# Fitting a nanobody to a helical surface of an MmcQ/YjbR protein

This site poses a mixed chemical problem: leucines, an isoleucine and a phenylalanine lie among acidic side chains, a histidine and an arginine. Covering the nonpolar groups means approaching polar neighbors that are costly to strip of water. The target was an MmcQ/YjbR family DNA-binding protein from Alphaproteobacteria, and the binder was a nanobody.

Target sequence: MATLDDLRRLSLALPGAHEVTYKGAPWFNVGRKTFALVWNDRAVLKLDRAHQDLLFEIRPDVFQPCKVATVHWSYVDLAALEDAELETLVREAWTQIVPKKVSRAAG

Starting nanobody: QLQLVESGGGLVQAGGSMRLSCAASGSISNYIMGWHRQAPGKQRELVAAIYGGRTYYDDSVKGRFTISRDNTKNTVYLQMNSLKVEDTAVYYCARMSPYKGKPDYWGQGTQVTVSS

The predicted pose of the binder on its target:
Amino acid sequence: MATLDDLRRLSLALPGAHEVTYKGAPWFNVGRKTFALVWNDRAVLKLDRAHQDLLFEIRPDVFQPCKVATVHWSYVDLAALEDAELETLVREAWTQIVPKKVSRAAG
Amino acid sequence: QLQLVESGGGLVQAGGSMRLSCAASGSISNYIMGWHRQAPGKQRELVAAIYGGRTYYDDSVKGRFTISRDNTKNTVYLQMNSLKVEDTAVYYCARMSPYKGKPDYWGQGTQVTVSS
């Protein structure tokens, strides 16, 4: 079962990642781009758009639409995840916002 | 190792119907199962997926295609109705993890050709 502390740890372990506080909540960025955040006390990830479309239909128990600052994200129910599953998702989110040259090693 | 084998493809006239089958060598009951297709010169794309009692369809096939599964036979089906020339592609059965954007097992594919 994953926690918000796990989200923070896994996000900050990725190349170039750092934390900023926005409206009292942690946001995890590379440069000026955000890949993960906490919103309404819930984990939020910027997953691949096609992946989100699938998950919102197939696993709405874990993944739900989230819109923050005109961007489409996924809420993620951390209690439904093991650490390895969250790590995979956080890495996907990070690949959405970093240059492709950097993200190719992520697989 | 899980093996996925597609069958049922072939040549069909536009407006016709075709049913694809995907036989799995092991249990598929607790996995997301999907059909993808790859048209000439295009990227492979997800067409339909099924998990438990929930389904997903790409907008291009909604109302025309139906995915289903028979867990007792470890088989997934794609019923394709009102076929269009644009549906011409190699269709692949895949097993998917919800925590990755990519399938972990693929079939070898079956050709569907829709003639006008």

All structures and binding outcomes here were predicted by computer, not measured. Numbering is sequential along each chain rather than by an antibody scheme. Each design was built from and compared with the best so far, called the working design.

## R54V

Binder Arg54, in CDR2, lay against target Ile58 and Pro60. The R54V variant was predicted to bind far less tightly than the starting nanobody. No reliable pose emerged, so it is only an inference that valine was too short to cover those residues.

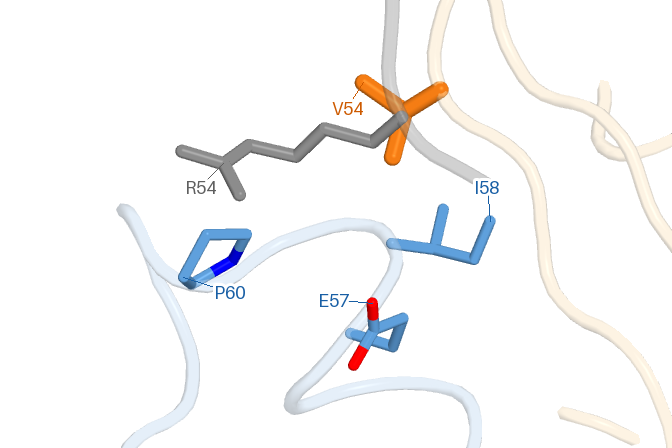
R54V near target Glu57, Ile58 and Pro60, with the old side chain gray, the new one orange and target residues blue. Throughout, dashed lines are the polar contacts of just the one model drawn; the description keeps to bonds found in a majority of the models.

## I50Y

Binder Ile50, also in CDR2, had no consistent contact with the target. With I50Y applied, predicted binding stayed about flat. Tyrosine found no steady partner either, so isoleucine stayed.

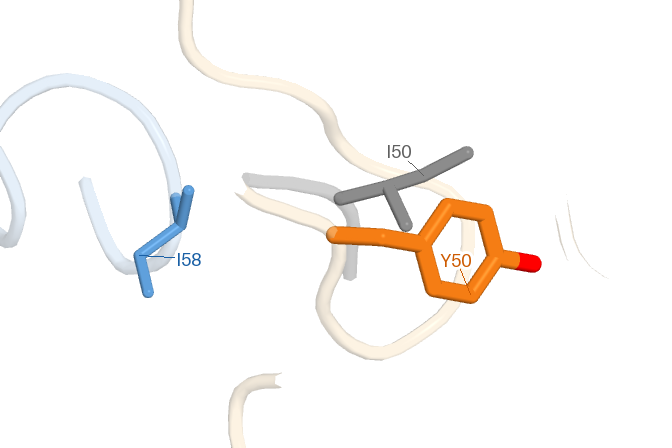
I50Y with target Ile58.

## I32V, M96Q and P98V

In CDR1, binder Ile32 touched target Ile58. In CDR3, Met96 rested on target Leu54, and Pro98 made a backbone hydrogen bond to target His51. Together, the three substitutions improved predicted binding and entered the working design.

Val32 touched target Leu54 and Ile58, Gln96 only grazed His51 and Leu54, and Val98 kept the backbone bond. The gain cannot be assigned to any one substitution.

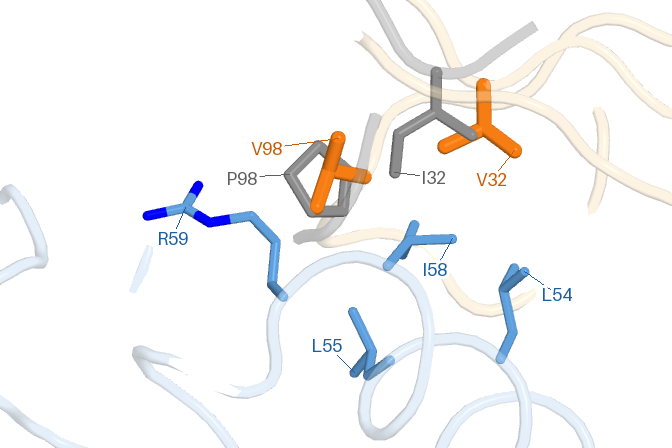
P98V and I32V with target Leu54, Leu55, Ile58 and Arg59.

## S97D

Binder Ser97, in CDR3, made no lasting target contact. S97D was predicted to leave the nanobody binding more tightly, and it was carried forward. Aspartate also lacked a steady partner, so the contacts do not explain the gain.

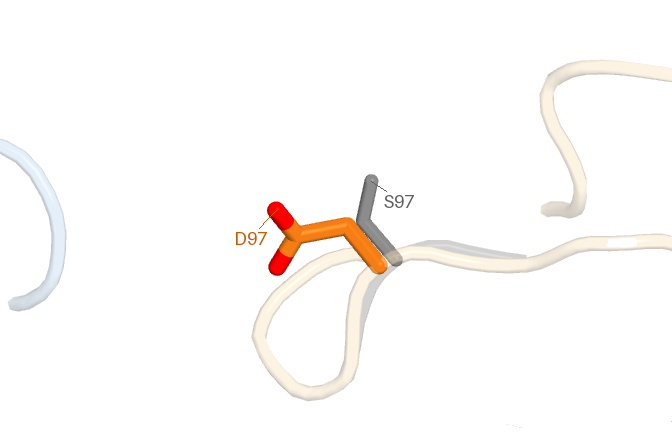
S97D, with no target residue close enough to draw.

## Y56F

Binder Tyr56, in CDR2, lay along target Asp53, Leu54 and Glu57. The computed effect of Y56F was roughly neutral, and tyrosine stayed. Phenylalanine touched the same residues, suggesting that the hydroxyl added little.

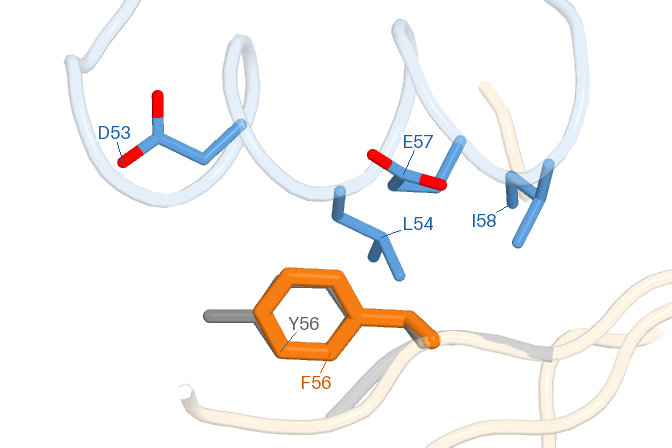
Y56F with target Asp53, Leu54, Glu57 and Ile58.

## Y99F

Binder Tyr99, in CDR3, sat against target Phe63, Leu81, Glu85 and Leu89, and in the working design it also hydrogen-bonded to target Arg59. The Y99F variant was predicted to bind about as tightly and was not adopted. Phenylalanine lost the bond but kept the packing, so the ring's fit against this largely nonpolar patch probably mattered more.

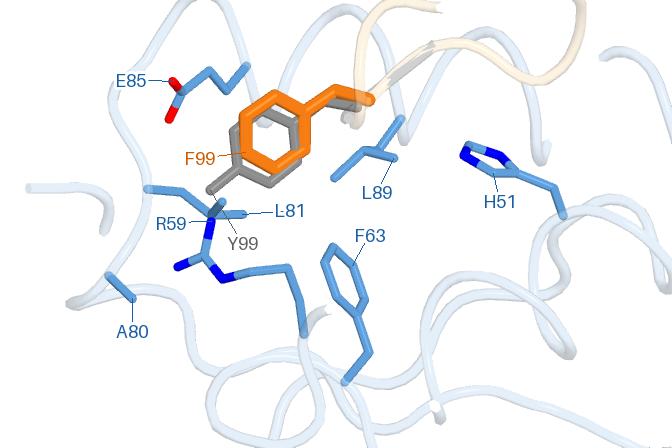
Y99F with target residues including Arg59, Phe63, Leu81 and Leu89.

## K100T

Binder Lys100, in CDR3, formed a backbone hydrogen bond to target His51. With K100T applied, predicted binding fell sharply.

Threonine kept that bond and touched target Glu85, Thr88 and Leu89, but the loop's other contacts shifted. Binder Val98 switched its backbone bond from target His51 to Arg59, binder Tyr99 lost target Arg59 and Phe63, and binder Asp97 approached the like charge of target Glu85. That rearrangement probably cost more than the new contacts gave.

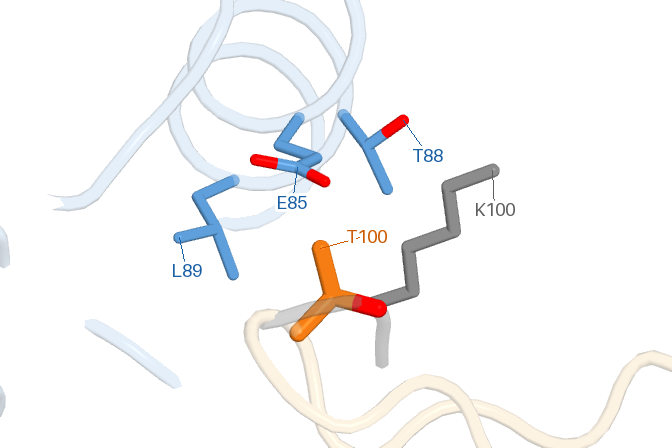
K100T with target Glu85, Thr88 and Leu89, the old binder overlaid on the new pose.

## Y51R, Y56F and Y99F

Binder Tyr51, in CDR2, leaned on target Ile58 and Arg59, while Tyr56 and Tyr99 had the contacts described above. The combined substitutions greatly reduced predicted binding.

Both phenylalanines kept their packing. Arg51 still touched target Ile58 but put a positive charge beside target Arg59, and binder Val32 lost its hold on Ile58. Since Y56F and Y99F were each neutral alone, Y51R is the likeliest cause, though it was never tested separately.

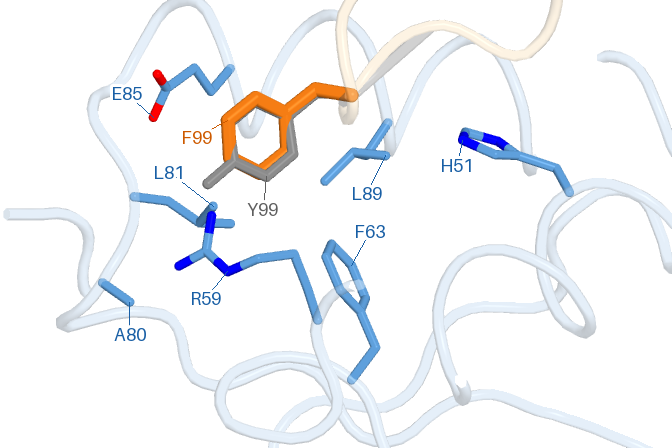
Y99F from the combined design, with target residues including Arg59, Phe63 and Leu81.

## V98S

Binder Val98 held target His51 through a backbone hydrogen bond. V98S was predicted to leave the nanobody binding far less tightly, and its pose was uncertain. Serine has the same backbone groups, so its small polar side chain may have suited nearby target Leu55 poorly or loosened the loop.

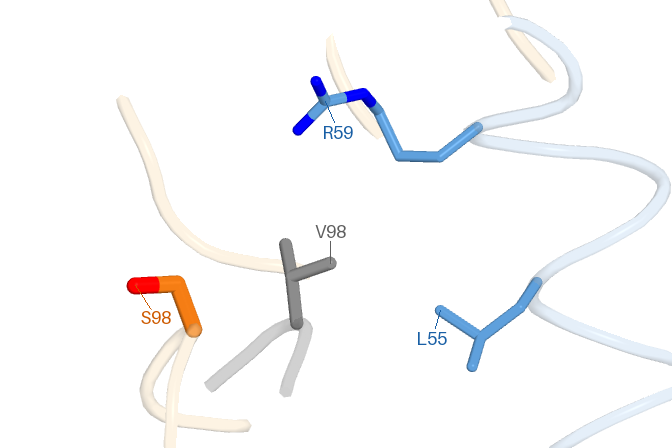
V98S overlaid on the earlier design's pose, with target Leu55 and Arg59.

## Y99D

Aspartate replaced binder Tyr99, which bonded to target Arg59 and covered the patch around Phe63. The predicted effect was strongly detrimental. Asp99 touched only target Glu85, a like charge, so lost nonpolar packing and repulsion probably both contributed.

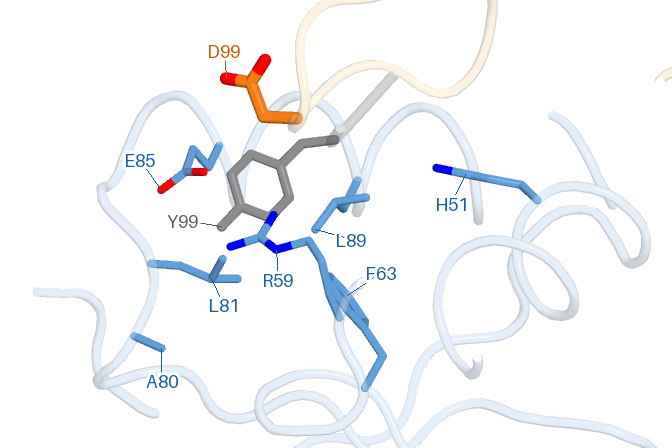
Y99D with target residues including Phe63, Leu81, Glu85 and Leu89.

## R54V, Q96L and Y99N

Binder Arg54 by now hydrogen-bonded to the backbone of target Glu57, besides touching Ile58 and Pro60. Binder Gln96 brushed target His51 and Leu54, and Tyr99 covered the target's Phe63 patch. The triple variant was predicted to bind far less tightly than the working design.

It could not be placed with confidence. R54V had already been damaging alone, and losing the aromatic ring may have added to the harm. Little can be concluded about Q96L.

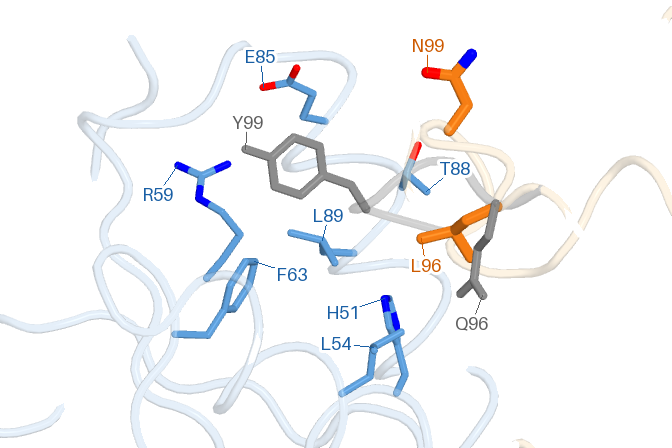
Y99N and Q96L overlaid on the earlier design's pose, with target residues including His51, Leu54, Phe63 and Glu85.

## T55E

Binder Thr55, in CDR2, only skimmed target Glu57 and Ile58. With T55E applied, computed binding stayed about level, and threonine was retained. Glutamate was just as peripheral, which probably let its charge remain in water.

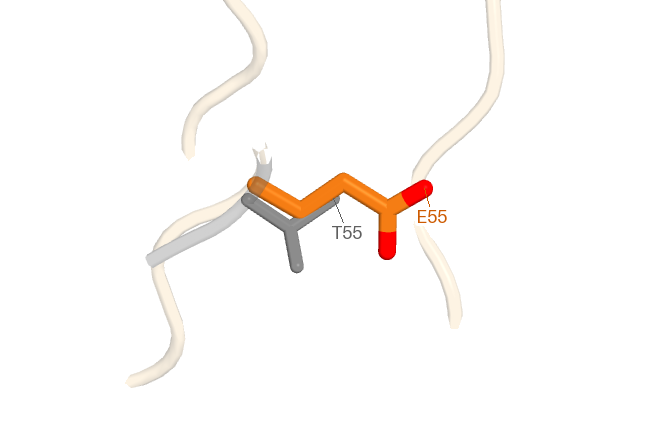
T55E, with no target residue near enough to be shown.

## Y99R

Arginine replaced binder Tyr99 at the patch formed by target Phe63, Leu81, Glu85 and Leu89. This reduced predicted binding severely.

Arg99 touched only target Glu85, and binder Val98 and Lys100 both lost their backbone bonds to target His51. Even a charge complementary to the glutamate apparently could not replace an aromatic ring.

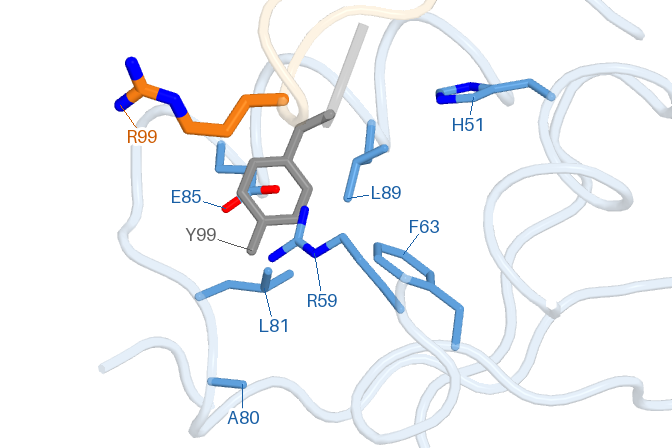
Y99R with target residues including His51, Arg59, Phe63 and Glu85.

## V98Y

Binder Val98 had the backbone bond to target His51 as its only steady contact. V98Y was predicted to leave the nanobody binding more tightly, and it joined the working design.

Tyr98 kept that bond, nestled against target Leu55, Arg59, Phe63, Leu81 and Glu85, and hydrogen-bonded to Glu85. Binder Tyr99 gave up target Arg59, Phe63 and Leu81 and gained Thr88. The two rings probably covered more nonpolar surface together than one had alone.

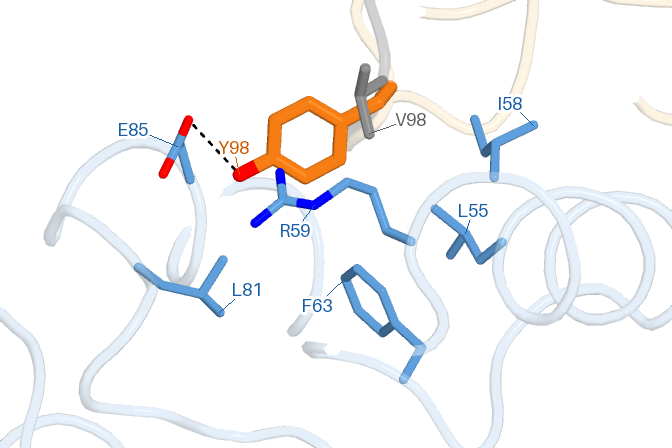
V98Y with target Leu55, Ile58, Arg59, Phe63, Leu81 and Glu85.

## Y98P

The original proline replaced binder Tyr98, which reached from target Leu55 to Glu85. The predicted effect was detrimental.

Pro98 kept only the backbone bond to target His51, and binder Tyr99 returned to target Arg59, Phe63 and Leu81. This reversal supports the idea that the second ring supplied useful packing.

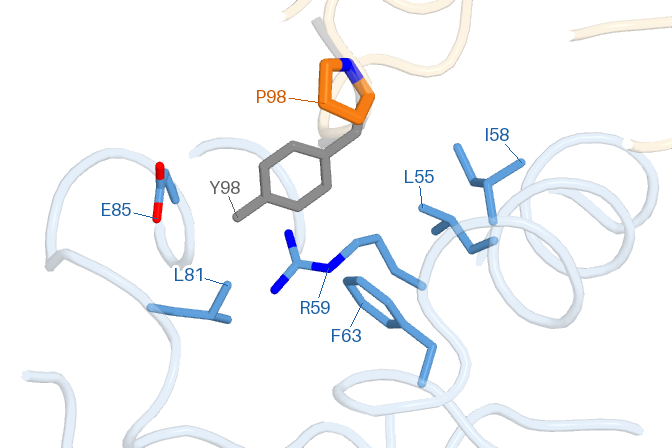
Y98P with target Leu55, Ile58, Arg59, Phe63, Leu81 and Glu85.

## V32T

Binder Val32 rested against target Ile58. The V32T variant was predicted to bind far less tightly, and no dependable pose was found. Threonine is nearly valine's shape, so the likely problem was a hydroxyl where a methyl group had suited the nonpolar surroundings.

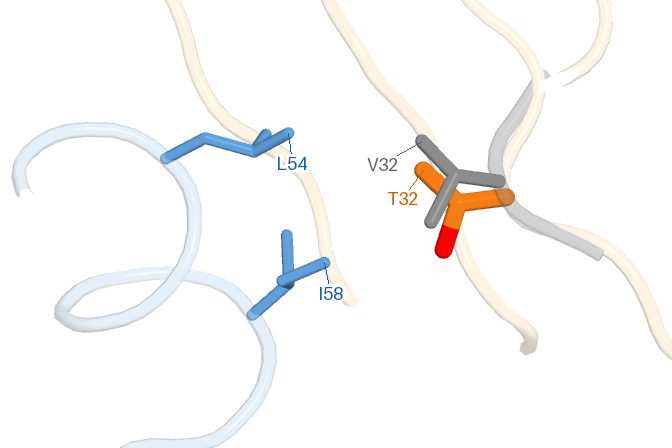
V32T overlaid on the earlier design's pose, with target Leu54 and Ile58.

## R54K, Y98A and G101D

Binder Arg54 engaged target Glu57, Ile58 and Pro60, Tyr98 covered the target's Phe63 patch, and Gly101 in CDR3 grazed target His51 and Glu92. With all three substitutions applied, predicted binding dropped steeply.

Lys54 kept the packing but lost the bond to the target's Glu57 backbone. Ala98 kept only its backbone bond, and Asp101 pressed against target His51 and the negatively charged Glu92. Any of these changes could have contributed.

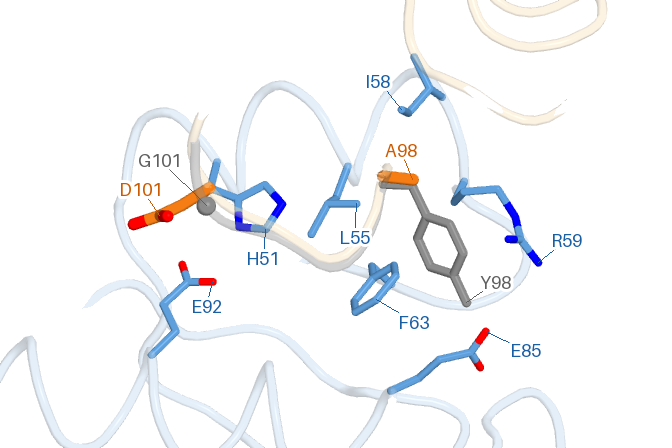
Y98A and G101D with target residues including His51, Phe63, Glu85 and Glu92.

## What this target wants from a binder

The best design overall came from the V98Y step. Relative to the start it carried I32V, M96Q, S97D and P98Y, and it was predicted to bind far better, with a confidently modelled interface.

Final sequence: QLQLVESGGGLVQAGGSMRLSCAASGSISNYVMGWHRQAPGKQRELVAAIYGGRTYYDDSVKGRFTISRDNTKNTVYLQMNSLKVEDTAVYYCARQDYYKGKPDYWGQGTQVTVSS

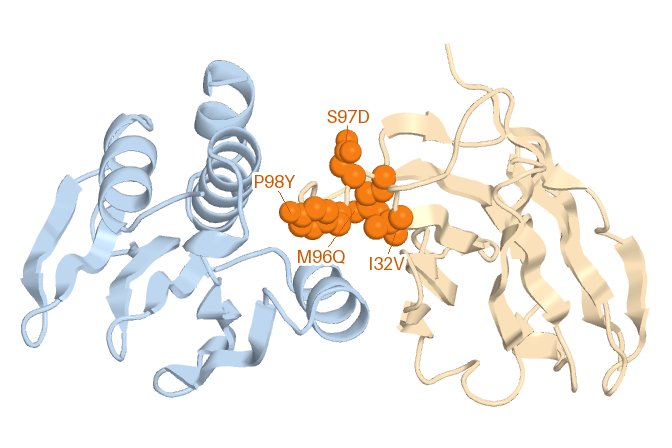
The final complex, with the target pale blue, the binder pale orange and side chains that differ from the start as orange spheres.

The predictions favor adjacent aromatic residues in CDR3: Tyr98 against target Leu55, Phe63 and Leu81, and Tyr99 against target Glu85, Thr88 and Leu89. They also favor keeping Lys100, and a loop shape that lets binder positions 98 and 100 make backbone bonds to target His51.

Around target Ile58, they favor a nonpolar side chain such as valine at binder position 32, arginine at 54 and probably tyrosine at 51. Target Leu54 is covered by the binder's framework Leu46 and by position 56, where tyrosine and phenylalanine served about equally.

They disfavor either charge at binder position 99, small polar residues at 32 and 98, valine at 54 and threonine at 100. More tentatively, since other changes came with them, they disfavor like charges beside target Arg59, Glu85 and Glu92.